# A helical minibinder for an integron gene cassette protein

Target, an integron gene cassette protein from Bacillaceae: MLPITKVLELSTKHICEDTVALLDNILTSQIAAYQKEEFGWFIYVSSEENENTNIPDDLSTIISFARLNNCSWVMLDRDCDTIDELPIFDW

Starting binder: MSVREIIEELAWELIEFMGMSEEFVGKIVEAAERLSPEHALELLYIMFYDAERRRRRRRREES

A model of the two together, with the target as the first chain:
Amino acid sequence: MLPITKVLELSTKHICEDTVALLDNILTSQIAAYQKEEFGWFIYVSSEENENTNIPDDLSTIISFARLNNCSWVMLDRDCDTIDELPIFDW
Amino acid sequence: MSVREIIEELAWELIEFMGMSEEFVGKIVEAAERLSPEHALELLYIMFYDAERRRRRRRREES
Repeated sequence: MLPITKVLELSTKHICEDTVALLDNILTSQIAAYQKEEFGWFIYVSSEENENTNIPDDLSTIISFARLNNCSWVMLDRDCDTIDELPIFDW
Repeated sequence: MSVREIIEELAWELIEFMGMSEEFVGKIVEAAERLSPEHALELLYIMFYDAERRRRRRRREES
């Protein structure tokens, strides 16, 4: 088995403004997310779902999509293009 | 020396050599504690890659 790390790169438009505010404050107790300068976030994708995680639906959708594609991290960046597979939010 | 201490020492060397911020080191240490040393190294690599990619893109745009 090859030791490969996959990263899913997504636009911040795939999360809503309310979720962005939560990433700045409270969600760090529920998920491992790290600020990426002023552009976005690095979000860890566990190999199995957390049973005690109460995270917003938009973020949960992104994490599940990354897991299905065997990605260990999501890189959210405002300068990244959107993809058709995920919902897009206006903000 | 624990793996956490090794990762912390490496991150401080990166600040000194590469000009990375103290906030960057704090994120790597937190990832080592919260997730694992292996995943902290993943984050370190990804953060470095992204920073270098942005620097290269900026230089090309100014050429």

The site lies mostly on the target's strands, where aromatic Y34, F42, Y44 and W73 adjoin a charged region containing E9, K36, E37, D77 and D79. The binder meets it with helices 2 and 3. All structures and outcomes here are computed, with no laboratory measurement. Each candidate is made from, and compared with, the parent, meaning the best design so far.

## Helix 2 and the edge of the site

Briefly, what is R34A+E42T expected to do to binding?

Prediction: Essentially nothing, and the parent stays. Binder R34 gives up hydrogen bonds to the backbone of target T28, S29 and I31. On helix 3, T42 touches target W73 without glutamate's hydrogen bond. These bonds seem dispensable, or new contacts with target Y34 compensate.

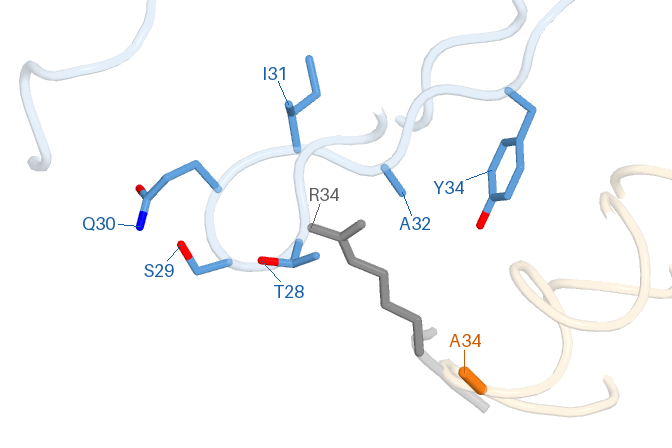
R34A beside target T28, S29 and I31, with the old side chain gray, the new one orange and target residues blue. Only one of the repeated predictions is pictured each time, with dashes for its possible hydrogen bonds; the description keeps to bonds found in a majority of the models.

Is I28T+L41V predicted to be affinity-enhancing, affinity-reducing or neutral?

Prediction: Affinity-enhancing, and this candidate becomes the parent. Binder T28 only grazes target Y34, and V41 makes no lasting contact. Elsewhere, binder M20, F24 and A32 gain contacts with target E37, Q35 and Y34 respectively, while binder K27 and E30 lose hydrogen bonds. The benefit may come from this altered seating.

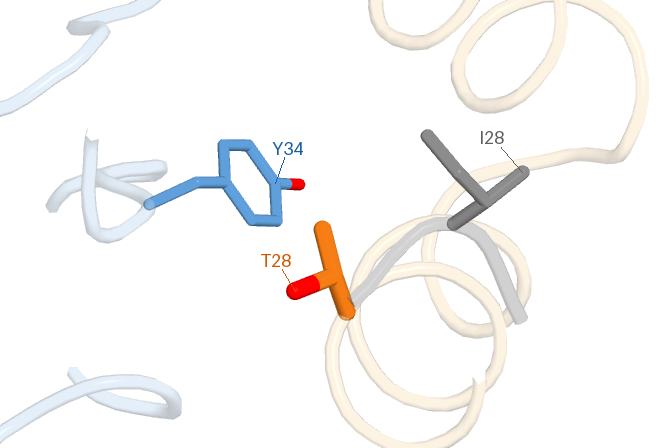
I28T near target Y34, with the old binder laid onto the new pose.

## Helix 3 across the target's strands

True or false: R53K+R54Q is modelled to bind less tightly than the parent?

Prediction: True. On helix 3, K53 preserves the salt bridge to target E9. Binder Q54, however, trades salt bridges with target D77 and D79, and packing against F39, for a hydrogen bond to D77. Losing positive charge beside the aspartates is the likelier cost.

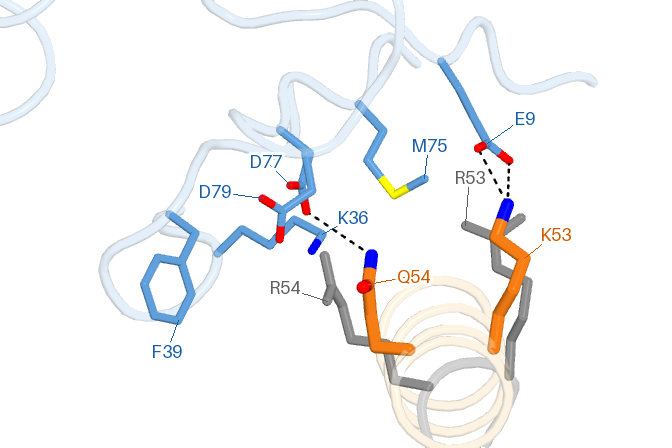
R53K+R54Q near target E9, F39, D77 and D79.

Is I46T+R53S expected to bind more tightly than the parent?

Prediction: No, less tightly. Binder I46 rests against target T5, V7, F42 and W73, whereas the smaller, polar threonine meets only F42 and M75. Binder S53 loses the bridge to target E9, so either mutation could be responsible.

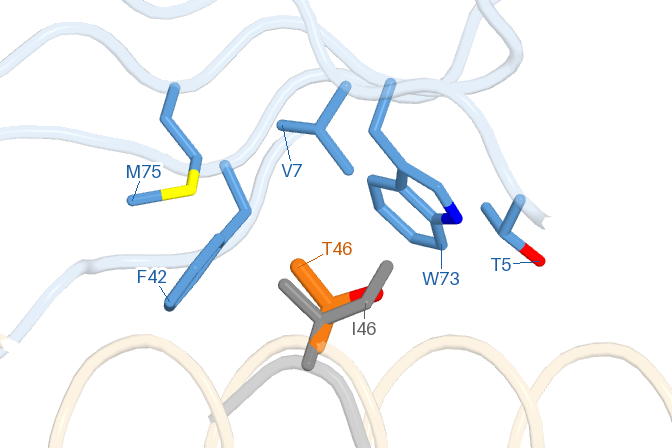
I46T among target T5, V7, F42, W73 and M75.

How is R34I+I46T predicted to affect binding?

Prediction: It impairs it. In this parent's pose, binder position 34 has no lasting contact as either arginine or isoleucine. Binder T46 again loses target T5, V7 and W73, suggesting that this hydrophobic patch needs isoleucine's bulk.

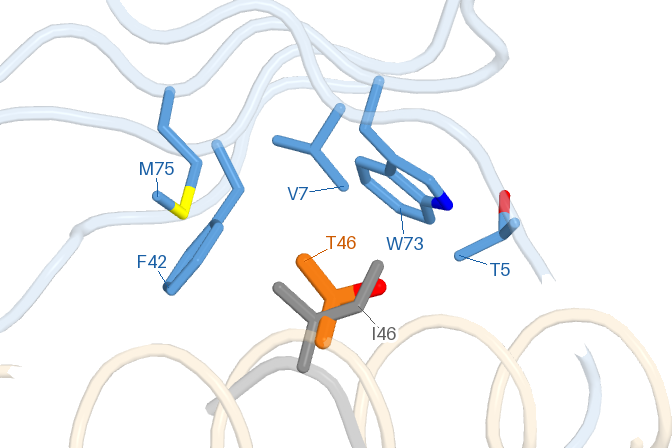
I46T facing target V7, F42 and W73.

How would you classify the predicted affinity effect of A31Q+R54Y?

Prediction: Affinity-reducing. On helix 2, Q31 gains packing against target Y34, but binder Y54 abandons target F39, D77 and D79 for E37. A new bridge from binder R57 to target D79 apparently cannot make up the loss.

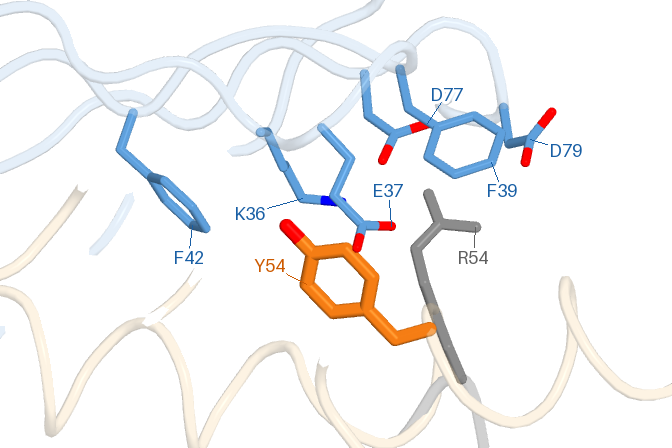
R54Y near target E37, F39, D77 and D79.

## Around target Y34 and W73

True or false: A32I+E42K has weaker computed binding than the parent?

Prediction: True, far weaker, and the binder cannot be placed reliably. In the parent, A32 touches target Y34 and E42 hydrogen-bonds to target W73. Crowding or charge reversal might be responsible, but there are no dependable new contacts to check.

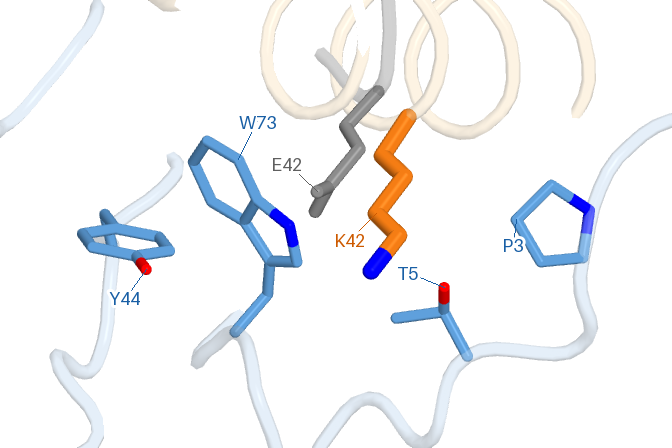
E42K near target T5, Y44 and W73.

Does A31L+L43Y bind more tightly than the parent, as modelled?

Prediction: No, much less tightly, with no trustworthy placement. Binder L43 nestles among target Y34, F42 and W73, where a larger, hydroxyl-bearing ring may not fit. A contribution from A31L cannot be excluded.

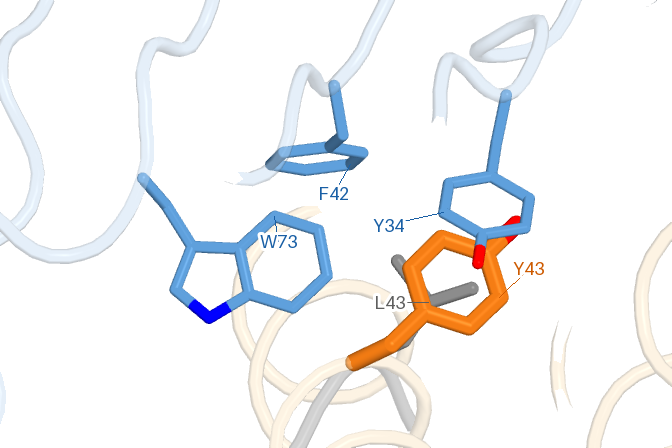
L43Y with target Y34, F42 and W73.

In short, what is the computed effect of L43A+R53K on binding?

Prediction: It impairs it. Binder A43 no longer reaches target F42, and binder I46 slips off target V7. With K53 still bridging to target E9, an underfilled aromatic patch is the more plausible cause.

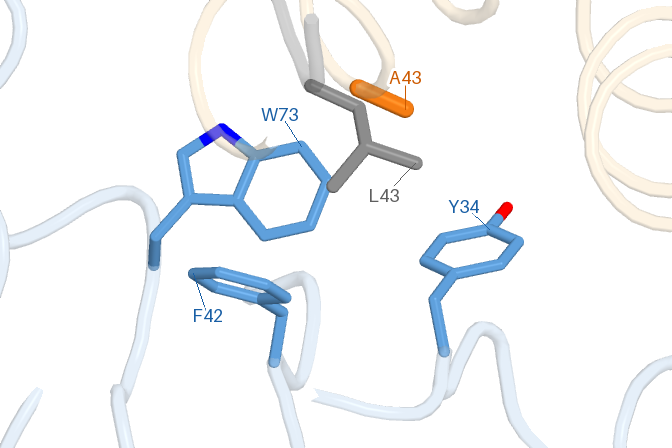
L43A beside target Y34, F42 and W73.

Does A32G+E42M enhance, reduce or preserve predicted affinity?

Prediction: It reduces it. Binder G32 keeps little of alanine's contact with target Y34, although neighbouring A31 now packs there, and glycine tends to destabilize helices. Binder M42 leaves target W73 for T5. Either change could matter.

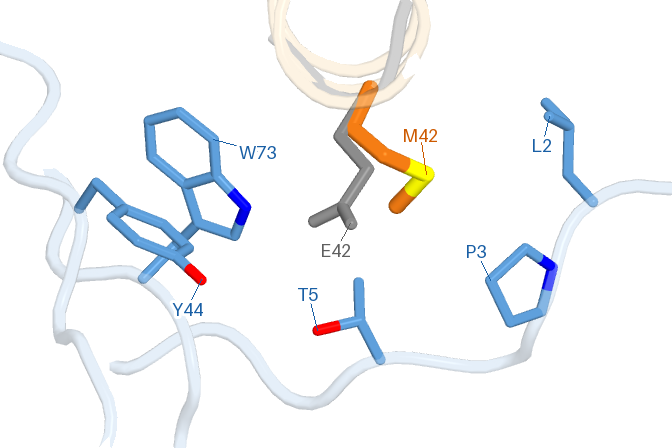
E42M near target T5, Y44 and W73.

## The binder's loop and helix 3

True or false: M20A+R53A is expected to bind less tightly than the parent?

Prediction: True. The binder's loop residue 20 loses its packing against target E37, and position 53 its bridge to target E9. Alanine is presumably too short for either role.

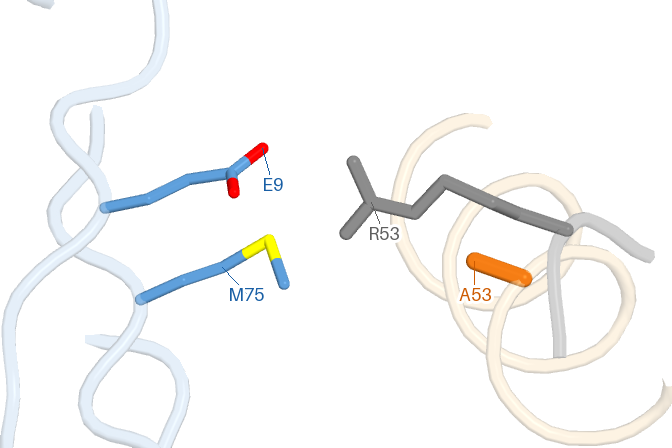
R53A near target E9 and M75.

Is M20Q+L43N predicted to bind more tightly than the parent?

Prediction: No, far less tightly, and no reliable complex emerges. Both mutations replace hydrophobic side chains with amides. Burying binder N43 against target Y34, F42 and W73 is probably costly, though the loop change beside target E37 may contribute.

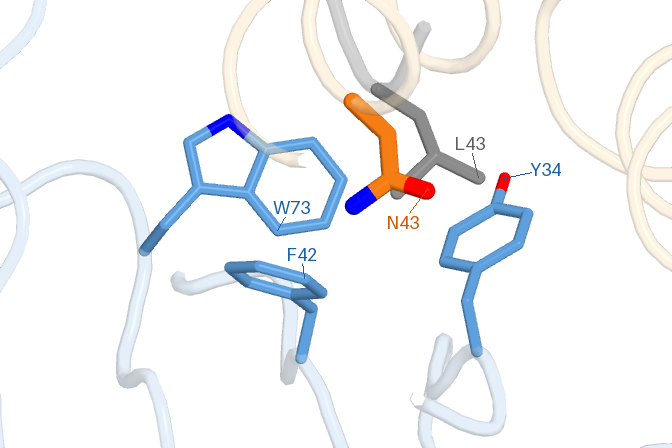
L43N with target Y34, F42 and W73.

What does L43I+D50E do to modelled binding?

Prediction: It impairs it. Binder I43 keeps leucine's aromatic partners, and E50, further along helix 3, keeps the salt bridge to target K36 while adding contact with F42. The contacts explain little, although binder I46 loses target V7, hinting at disturbed packing.

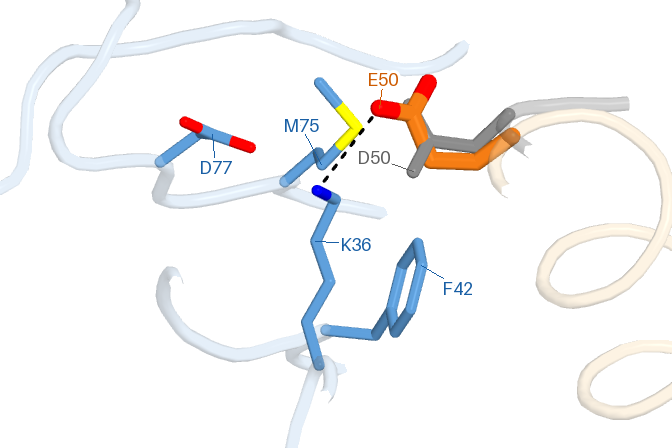
D50E among target K36, F42, M75 and D77.

## The flanks of the aromatic patch

Is A31R+R34A computed to be affinity-enhancing, affinity-reducing or neutral?

Prediction: Affinity-enhancing, and both mutations pass into the parent. Where binder A31 only brushes target Y34, arginine lies against it and hydrogen-bonds to the backbone of target A33. Binder position 34 has no lasting contact either way, so the long reach and polar tip of R31 are the likely, though not isolated, explanation.

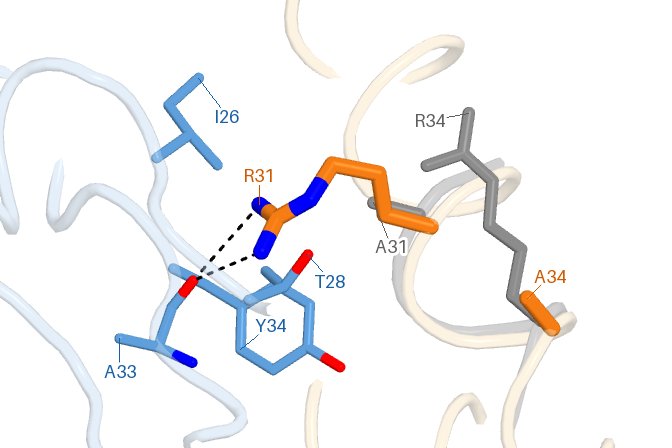
A31R+R34A near target T28, A33 and Y34.

True or false: E42T+A51K is predicted to bind less tightly than the parent?

Prediction: True. Binder T42 keeps contact with target W73 but loses the hydrogen bond, while K51 on helix 3 gains a salt bridge to target E37. An added charge pair is no guarantee of improvement, and the contacts leave the cause unclear.

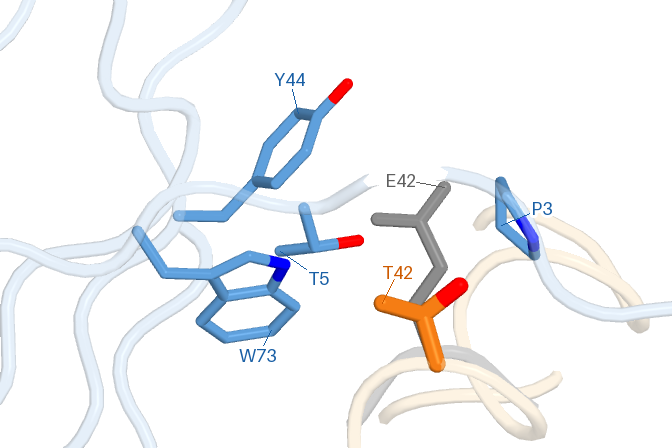
E42T near target T5, Y44 and W73.

Should F24E+A51K be expected to bind more tightly than the parent?

Prediction: No, less tightly. Binder K51 again pairs with target E37, but position 24 on helix 2 loses target Q35, and binder M20 loses target E37. The lost packing may outweigh the bridge, or K51 may itself be unfavorable.

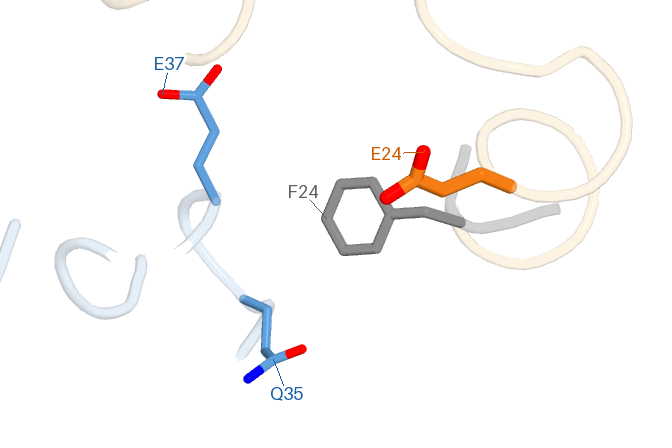
F24E beside target Q35 and E37.

Briefly, how does M20R+F24Q change computed binding?

Prediction: It impairs it. Binder R20 retains packing against target E37 and adds a salt bridge, while Q24 loses target Q35. As with glutamate, a polar side chain seems a poor substitute for phenylalanine's broad ring.

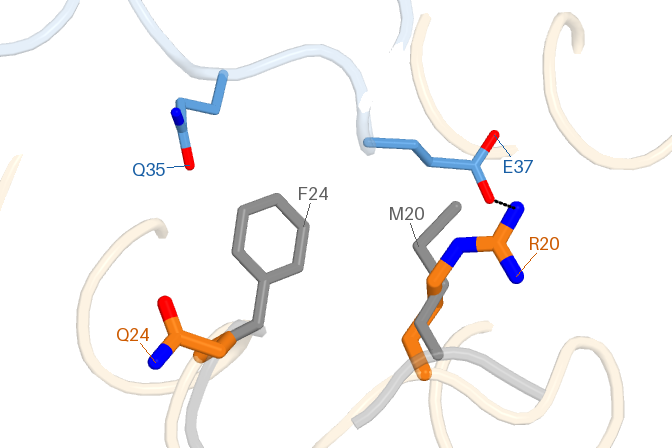
M20R+F24Q beside target Q35 and E37.

Which class fits the predicted affinity effect of I6M+E42T: enhancing, reducing or neutral?

Prediction: Enhancing, making this candidate the parent. Position 6 on helix 1 has no lasting target contact before or after, and binder T42 touches target W73 without the hydrogen bond. The contacts do not explain the gain, and neither mutation is tested alone.

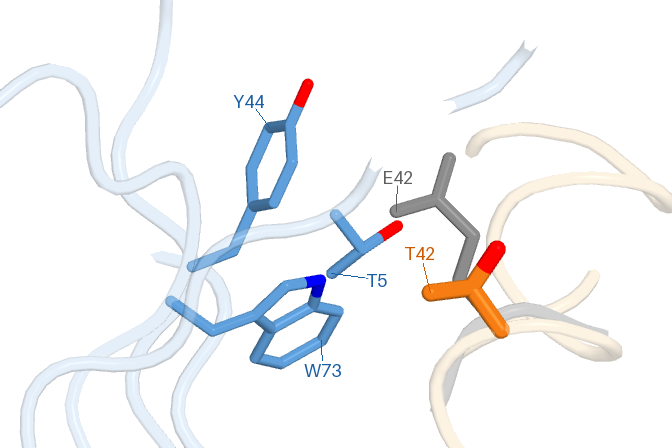
E42T beside target T5, Y44 and W73.

True or false: T28S+D50L is modelled to bind less tightly than the parent?

Prediction: True, by a wide margin, and its placement is uncertain. Leucine cannot reproduce binder D50's salt bridge to target K36, which may matter despite the like charges of target E37 and D77 nearby. Binder T28 scarcely meets target Y34, but changing it could affect seating.

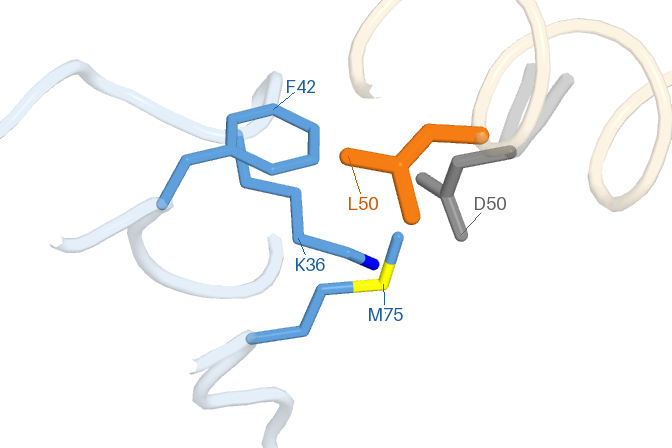
D50L near target K36, F42 and M75, with the candidate laid onto the parent's pose.

## The whole interface

The best design carries I6M+I28T+A31R+R34A+L41V+E42T. It has a confidently modelled interface and is predicted to bind far better than the starting binder.

Final binder: MSVREMIEELAWELIEFMGMSEEFVGKTVERAEALSPEHAVTLLYIMFYDAERRRRRRRREES

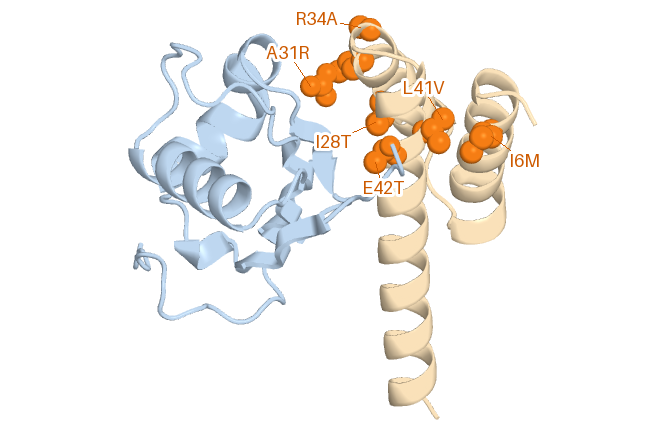
The final complex, with the target pale blue, the binder pale orange and side chains that differ from the start as orange spheres.

Because mutations come in pairs, individual preferences are inferences. The predictions favor a closely fitted hydrophobic centre, with binder L43 against target Y34, F42 and W73, and binder I46 against target V7, F42 and W73. Beside it they favor complementary charges: binder D50 with target K36, R53 with target E9, and R54 with target D77 and D79.

At the edges, they favor hydrophobic binder M20 and F24 against target E37 and Q35, and long R31 and small A32 against target Y34. Threonine suffices at binder position 42, and alanine at 34. They argue against reshaping L43, putting polar residues at binder positions 24, 43 or 46, removing the charges at 50, 53 or 54, and giving up packing for a new salt bridge to target E37.